# Substitutions in a minibinder against a DUF4145 domain-containing protein

The starting design was an 89-residue helical minibinder that lay with its second helix against a DUF4145 domain-containing protein from Alphaproteobacteria. All structures and binding outcomes described here were predicted by computation, and none came from an assay.

Target sequence: MPLPLKKALISTIECYNAGIYSAAAVSGRRTLEGIFKYLLPEGKRNGPLHKLIEEATAAKDLSGPLKTLSHAIRTGGNLGAHFDEEHEPDENVARQMVELLNYLVSYLYVLPAQISQLEADLGKNKT

Starting binder sequence: QGFPFEQNAYYRRLSPEEQGELVQIYLTLLAAFVAPDLVESLPPPKSPEEEFDYDLALVDGLAERGVISPEEAAAYREVIEEARRRARQ

Predicted complex (target, then binder):
Amino acid sequence: MPLPLKKALISTIECYNAGIYSAAAVSGRRTLEGIFKYLLPEGKRNGPLHKLIEEATAAKDLSGPLKTLSHAIRTGGNLGAHFDEEHEPDENVARQMVELLNYLVSYLYVLPAQISQLEADLGKNKT
Amino acid sequence: QGFPFEQNAYYRRLSPEEQGELVQIYLTLLAAFVAPDLVESLPPPKSPEEEFDYDLALVDGLAERGVISPEEAAAYREVIEEARRRARQ
């Protein structure tokens, strides 16, 4: 995981833990933008992202919350509209952002590398 | 063929409707983070047909801004139009 992106994630978590939920939302938004920047066609082989998106969709663990977020963005005109339409983000909204970021980072950077290595090892020993 | 997950085995097993839904979610999140002015400029969709119009407007706006390549844009359009055709049935 690129160091600037890791620092942004840590800052987001620190803001959440300090109870500064609007700062957590802003920092979390920047972290997600950074994740997507590294997944965009910098290399047309962004295999980890689409594999993770499909695995999450197949398991139906991520698609529901992401569908809800997508709908809120489309209806409210931006990501922040869902979080602070009438008042600034509360703990629950900021917690969901932190959990989403941790989930994406784990699946985009940590688990794909480990899963790919395990799959290669199993392929060598397959009966 | 033009976007990152197009050739992924899980994605390819999805129905056209599911592929359209995944592309919709991905493009909406992407635009909200890297082109928030685009999302703010689009009228909220009020019907299933307008949801597809919105998706196509996202593709156009992202391509215009250089966020996605013309090849990626064409591939996303094919997915969205196929999902639209299926929804009209």

Binder helix 2 laid I25, Y26, L29, A32 and F33 on a largely hydrophobic surface that included target L32, F36, I53, L66, L69 and I73. Binder E21 formed a salt bridge with target K67, while binder Q24, T28, P45, E51, Y54 and D55 gathered around target R74.

## Round 1: Y26F

Binder Y26, in helix 2, rested against target I53. Introducing Y26F sharply lowered predicted affinity, and the starting design was kept. No reliable pose emerged. Only a hydroxyl had been removed, and the contact with I53 did not explain why that mattered so much.

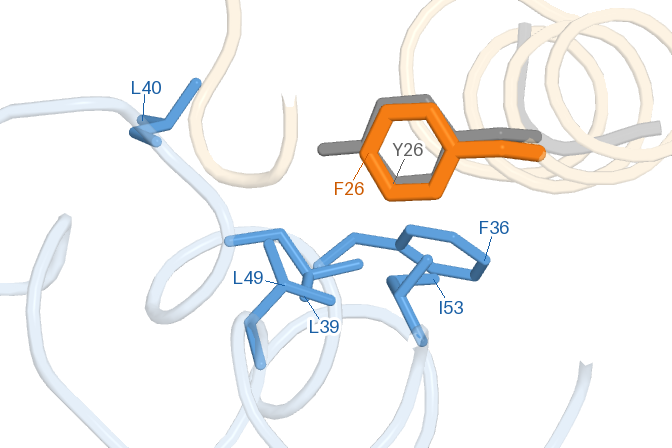
Y26F near target F36, L49 and I53, with the old side chain in gray, the new one in orange and target residues in blue. The close-ups each come from a single predicted structure, whose polar contacts are dashed; only those that persist from model to model count as bonds in the text.

## Round 2: E40R

Binder E40, in helix 3, only grazed target G77. The E40R form was predicted to grip the target more tightly and became the best design so far.

The arginine lay against target G80 and A81 and hydrogen-bonded to the backbone of target F83. The pose shifted, bringing binder F5, L29 and F33 onto target T57, I53 and L49, respectively, while binder F33 left target L79. Arginine's reach and hydrogen-bond donors probably suited this stretch of exposed backbone.

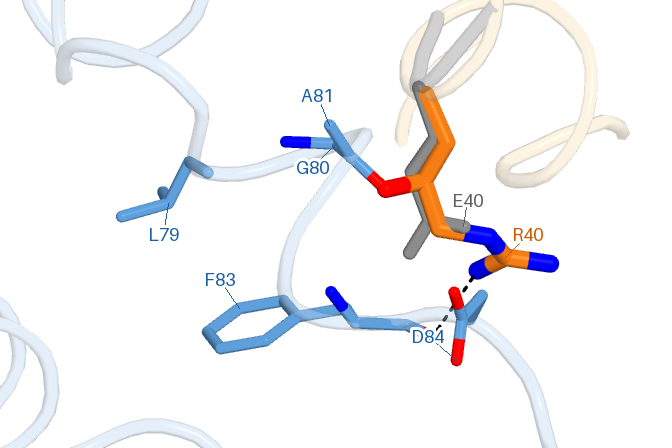
E40R near target G80, A81 and F83, with the old binder laid onto the new pose.

## Round 3: Y10F

Binder Y10, in helix 1, leaned on target A58 and K60. Y10F deserved a look because it badly impaired modelled binding, and it was dropped.

The phenylalanine made no lasting contact, and in the shifted pose binder F5 left target T57 and A58. This edge of the binder may have preferred a side chain with a polar tip, though the contacts did not establish that.

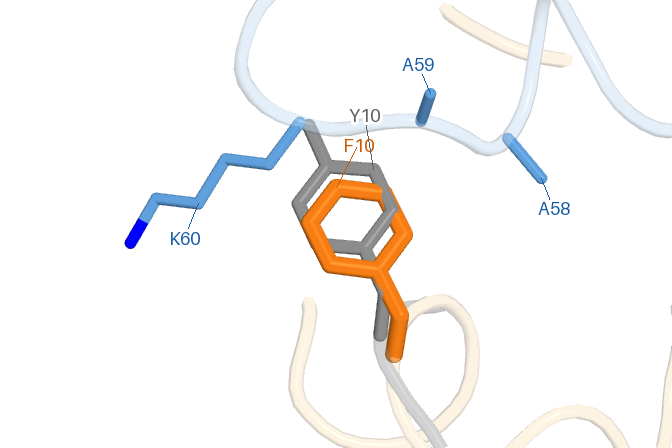
Y10F near target A58, A59 and K60, with the old binder laid onto the new pose.

## Round 4: G2A, N8S and V39W

Binder G2, in a loop, had no steady target contact. Binder N8, also in a loop, brushed target A58, and binder V39 in helix 3 just reached target I73 and G80. This variant seemed, in the prediction, to bind more strongly than the best design so far, and all three substitutions were carried forward.

Neither A2 nor S8 held on to the target. W39 spread across target I73, G77, L79 and G80 and hydrogen-bonded to the I73 backbone, as suits a broad ring with an NH donor. Binder Y26 also gained a hydrogen bond to target H50, and binder L30 met target I53. The tryptophan was a plausible contributor, but no variant separated it from the other substitutions.

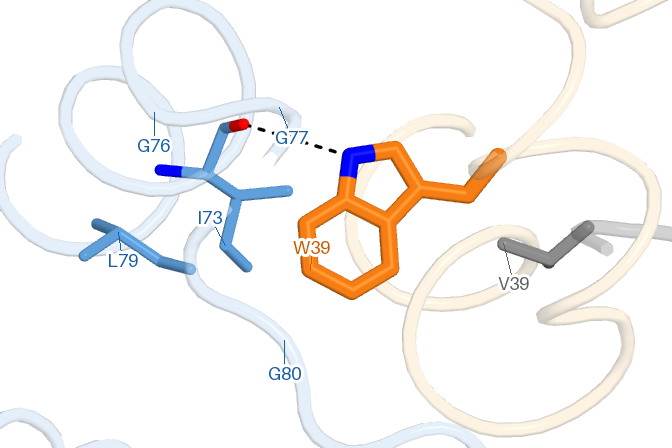
V39W near target I73, G77, L79 and G80.

## Round 5: L29S

Binder L29, in helix 2, sat among target I53, L66 and L69. L29S was classed as strongly affinity-reducing in the prediction and was discarded. The variant had no dependable pose. A small polar serine probably left this hydrophobic patch poorly filled.

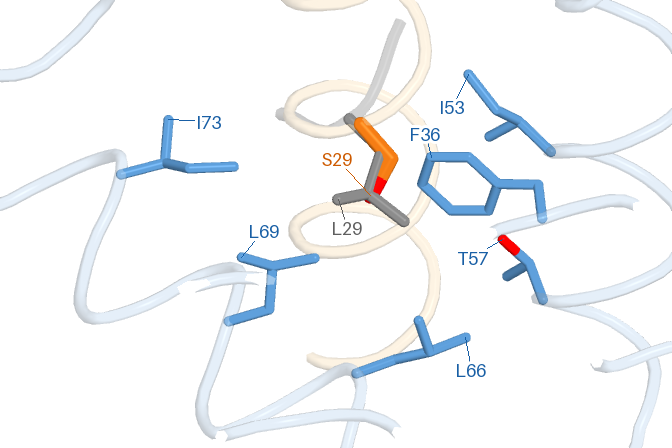
L29S near target I53, L66 and L69, with the variant laid onto the earlier design's pose.

## Round 6: P48E

Binder P48, in helix 4, made no steady contact with the target. As a result of P48E, much predicted affinity was lost, and the proline stayed.

The glutamate did not engage the target either, but binder Y26 lost its hydrogen bond to target H50 and binder L30 left target I53. Proline may have helped set the start of helix 4, although the contacts offered no direct explanation.

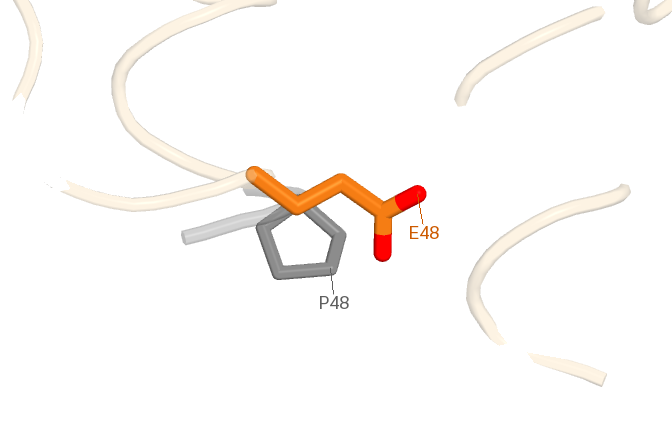
P48E, with no target residue close enough to be drawn.

## Round 7: R65F

Binder R65, further along helix 4, also had no regular partner on the target. Introducing R65F greatly lowered computed affinity, so it was not kept.

F65 stayed clear of the target, yet binder Y26, L30 and F33 lost their links to target H50, I53 and I73, respectively. The effect was presumably indirect, and its cause was unclear.

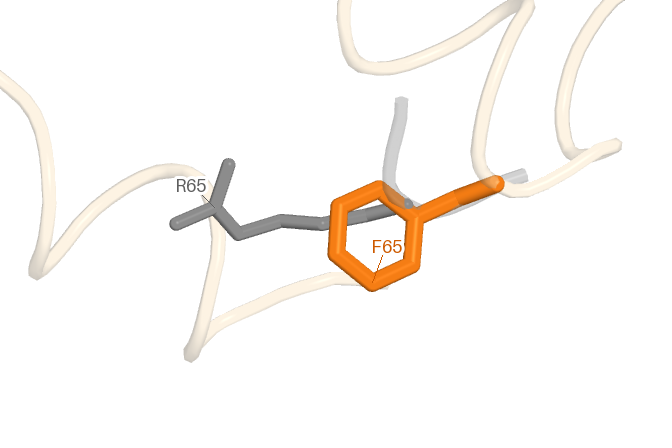
R65F, with no target residue near enough to appear.

## Round 8: T28R

Binder T28, in helix 2, nestled against target S70, I73 and R74 and hydrogen-bonded to R74. The T28R form was predicted to grip less tightly and was set aside.

The arginine only skimmed target G76, G77 and L79, and the shifted pose separated binder E21 from target K67. A long, positive side chain was probably a poor fit for a small space beside target R74.

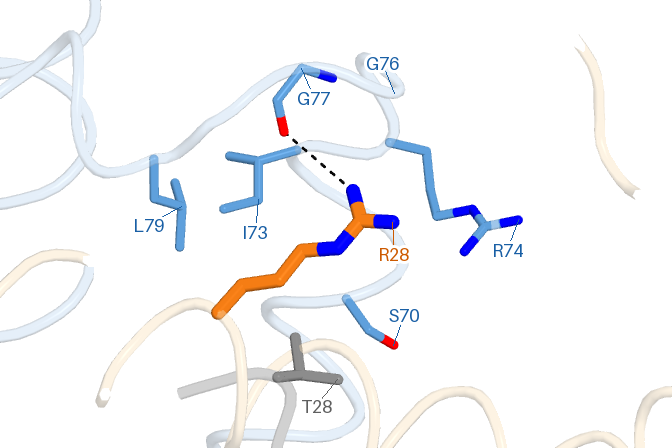
T28R near target S70, I73, R74 and L79.

## Round 9: F33E

Binder F33, in helix 2, lay among target L32, F36, I53, I73 and L104. F33E was notable for severely impairing predicted binding, and the phenylalanine was retained. No credible pose was found, most likely because a carboxylate is costly to bury among hydrophobic side chains and cannot replace the ring's packing.

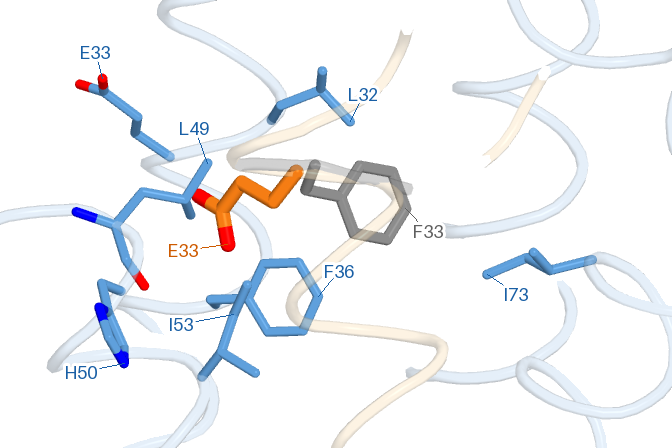
Binder F33E near target L32, F36, I53 and I73, with the variant laid onto the earlier design's pose.

## Round 10: D55Y

Binder D55, in helix 4, formed a salt bridge with target R74. The D55Y variant appeared to bind far less strongly in the model than the best design so far, which stood.

The tyrosine found no stable partner. The pose moved, parting binder Y10, E21 and L22 from target K60, K67 and T57, respectively. The negative charge beside target R74 had probably helped hold the binder in place.

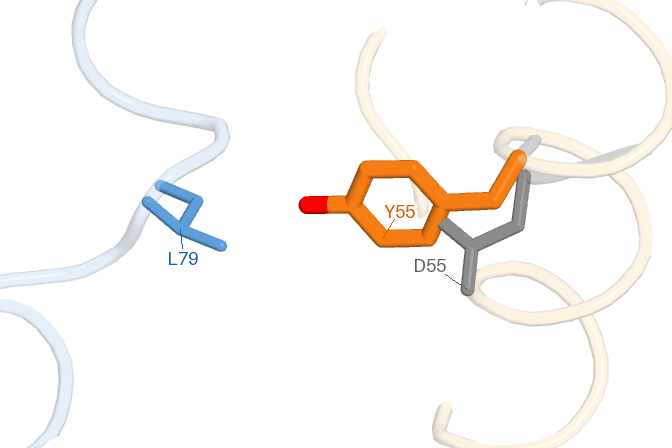
D55Y near target L79, with the old binder laid onto the new pose.

## Round 11: Y26F in the later background

By now, binder Y26 hydrogen-bonded to target H50 and rested on target I53, E54 and T57. The prediction placed Y26F among the strongly affinity-reducing substitutions, and it was rejected.

The phenylalanine settled against target L49 and H50 in a shifted pose, without the hydrogen bond. Together with round 1, this suggested that the hydroxyl mattered. The bond to H50 could not be the whole reason, since the starting design had lacked it.

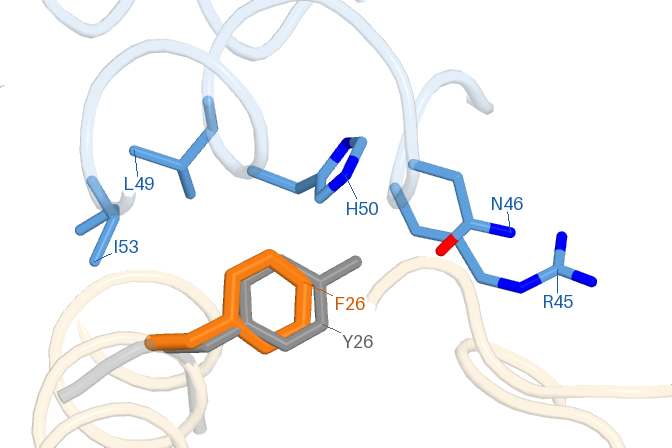
Y26F near target L49, H50 and I53, with the old binder laid onto the new pose.

## Round 12: L29Y

Binder L29 still occupied the patch formed by target I53, L66 and L69. With L29Y, a great deal of predicted affinity was lost, and leucine remained. The model gave no trustworthy pose. Tyrosine was probably too bulky and serine too small, and each brought a hydroxyl to a nonpolar site.

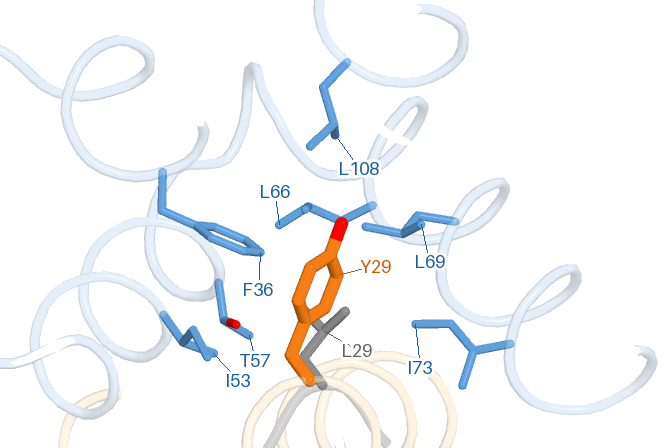
L29Y near target I53, L66 and L69, with the variant laid onto the earlier design's pose.

## Round 13: T28Q

Binder T28 again started against target S70, I73 and R74, hydrogen-bonded to the last. Introducing T28Q lowered predicted affinity, and it was not adopted.

The glutamine hydrogen-bonded to the backbone of target L79 instead, and the pose shifted much as with T28R. Because a neutral side chain also fared worse, length seemed a likelier shared cause than charge.

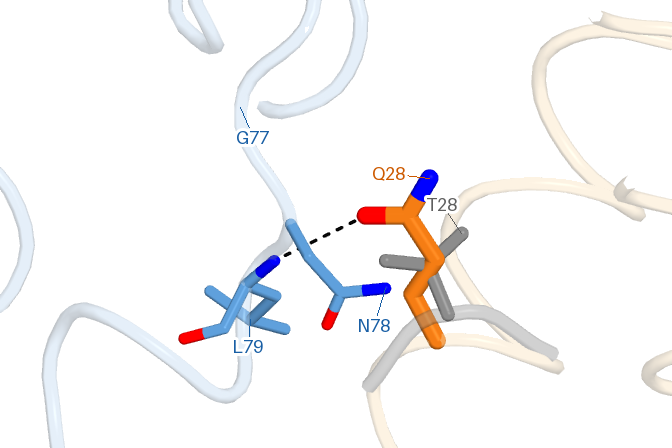
T28Q near target G77, N78 and L79, with the old binder laid onto the new pose.

## Round 14: E21D

Binder E21, in helix 2, lay against target K67 and formed a salt bridge with it. The E21D form was expected to grip far less tightly and was dropped.

Aspartate kept the salt bridge, but the pose shifted, and binder Y10 and L22 left target K60 and T57. The shorter side chain may have reached the lysine only at the expense of the fit elsewhere.

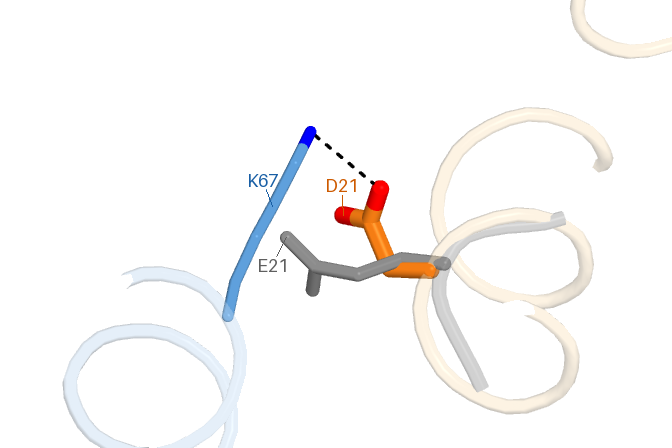
E21D near target K67, with the old binder laid onto the new pose.

## Round 15: Q24L

Binder Q24, in helix 2, lay alongside target R74. Q24L merited attention because it greatly weakened computed binding, and the glutamine was kept. The variant could not be placed with confidence. A polar amide probably suited the charged surroundings of R74 better than a branched hydrocarbon.

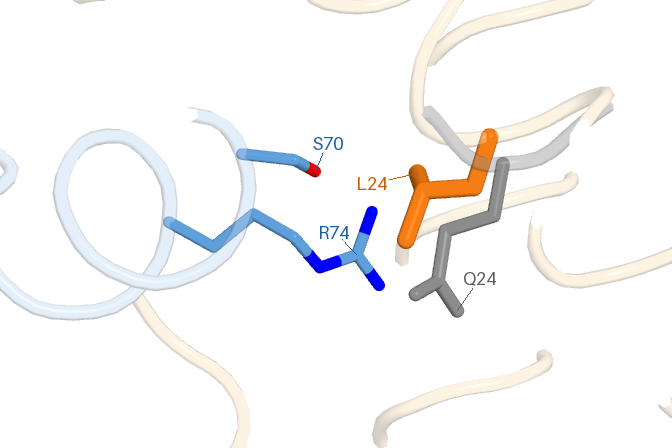
Q24L near target S70 and R74, with the variant laid onto the earlier design's pose.

## Round 16: P44Q, Y54E and L58E

Binder Y54, in helix 4, rested against target R74, which binder L58 in the same helix and binder P44 in a loop touched only lightly. The triple variant seemed to bind far less strongly in the prediction than the best design so far, and none of it was carried forward.

No convincing pose remained, despite the added negative charge near an arginine. The packing around R74 or the binder's own fold may have suffered, but no single substitution could be blamed.

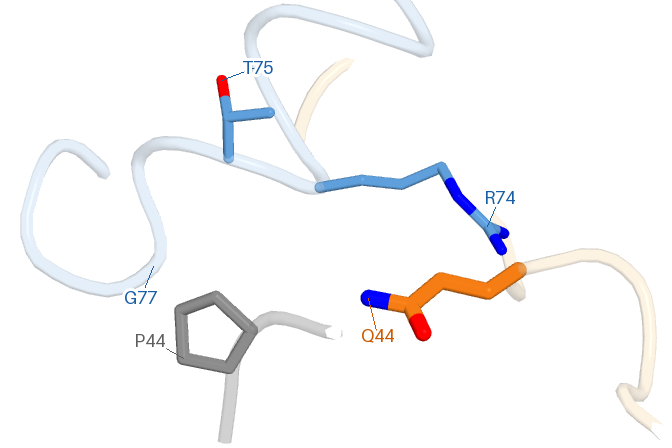
P44Q near target R74, T75 and G77, with the variant laid onto the earlier design's pose.

## Round 17: E21A

Binder E21 still held its salt bridge to target K67. E21A was classed by the prediction as strongly affinity-reducing and was discarded. It yielded no reliable pose. Alanine lacked the charge and aspartate had lacked the reach, which suggested that this position needed both.

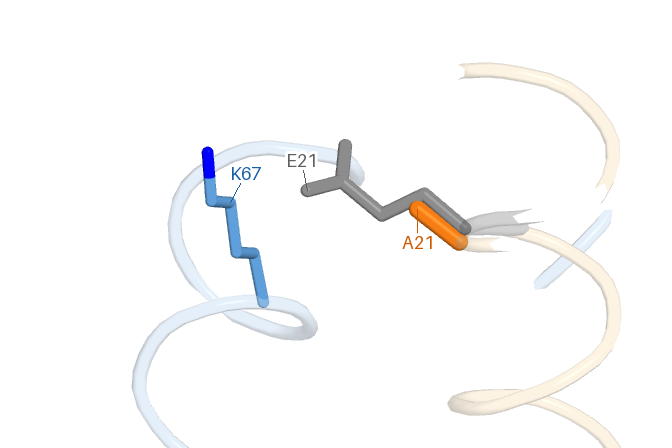
E21A near target K67, with the variant laid onto the earlier design's pose.

## Round 18: Y10E

Binder Y10 still leaned on target A58 and K60. As a result of Y10E, predicted affinity was gained, and the variant became the best design so far.

The glutamate made no steady contact. Binder F33 picked up target E33 and binder W39 reached target L32, while binder L29 and F33 left target L66 and L104. Y10F had also lost the tyrosine's contacts, in an earlier background, so that loss could not explain the opposite outcomes. A polar side chain, or a negative charge near target K60, may have been preferred, but no salt bridge was seen.

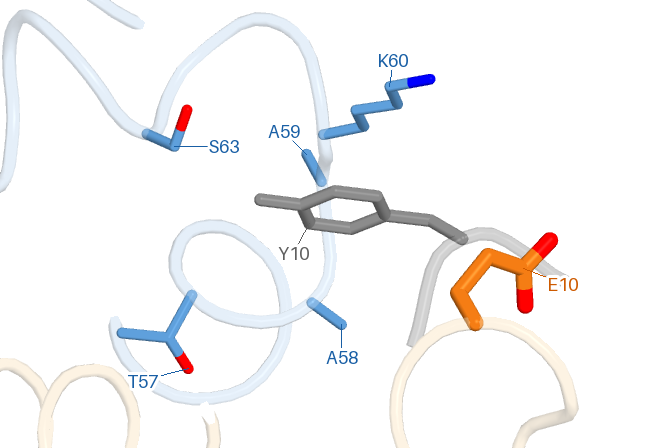
Y10E near target A58, K60 and S63.

## Round 19: Q24Y

Binder Q24 still flanked target R74. Introducing Q24Y steeply lowered predicted affinity, and it was not kept. As with leucine, no dependable pose emerged, suggesting that a slim, flexible polar side chain fitted here better than a bulkier, more hydrophobic one.

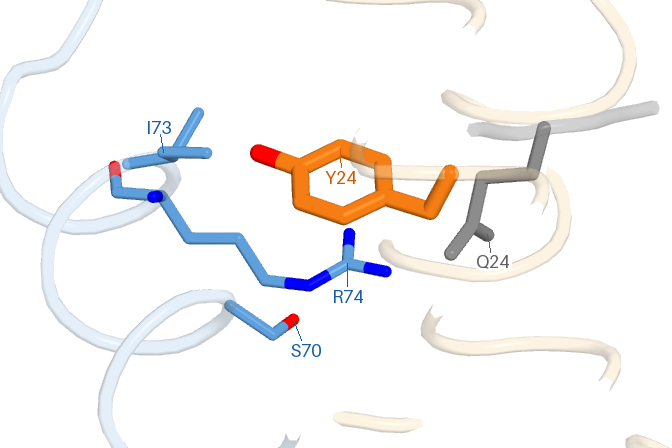
Q24Y near target S70, I73 and R74, with the variant laid onto the earlier design's pose.

## The resulting design

The best design overall came from round 18 and carried G2A, N8S, Y10E, V39W and E40R. It was predicted to bind far better than the starting design, with a confidently modelled interface.

Final binder sequence: QAFPFEQSAEYRRLSPEEQGELVQIYLTLLAAFVAPDLWRSLPPPKSPEEEFDYDLALVDGLAERGVISPEEAAAYREVIEEARRRARQ

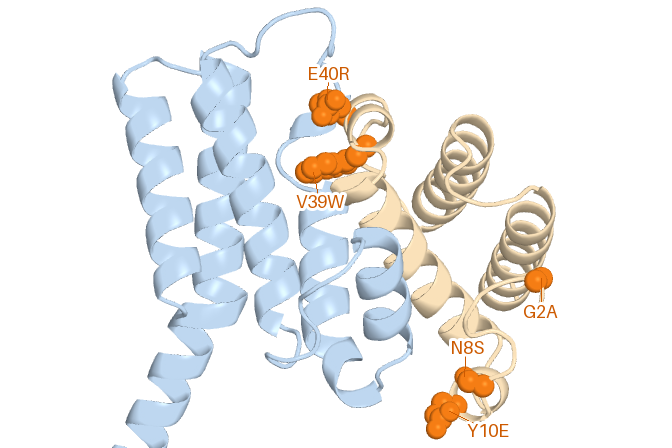
The whole final complex, with the target in pale blue, the binder in pale orange and side chains that differ from the start as orange spheres.

## What this target wants from a binder

The predictions favored a closely fitted hydrophobic face on binder helix 2, with leucine at 29 against target I53 and L69 and phenylalanine at 33 among target L32, F36 and I73. Polar replacements at either position fared badly. Binder 26 favored tyrosine, whose hydroxyl reached target H50 in the final design.

Around that core, the predictions favored full-length glutamate at binder 21 for target K67. Target R74 was best served by glutamine at binder 24, compact threonine at 28 and aspartate at 55, with binder E51 and Y54 alongside. Bulky hydrophobic groups at 24, longer side chains at 28 and loss of the charge at 55 were all disfavored.

The target backbone from I73 to F83 offered further hydrogen bonds. Arginine was favored at binder 40, despite ending up near the like charge of target R29, and tryptophan at 39 fitted well, though it was never tested alone. At the edge, binder 10 favored glutamate and disfavored phenylalanine. Binder P48 and R65 made no steady target contact, yet replacing either was predicted to be costly, so positions outside the interface could not be assumed free to change.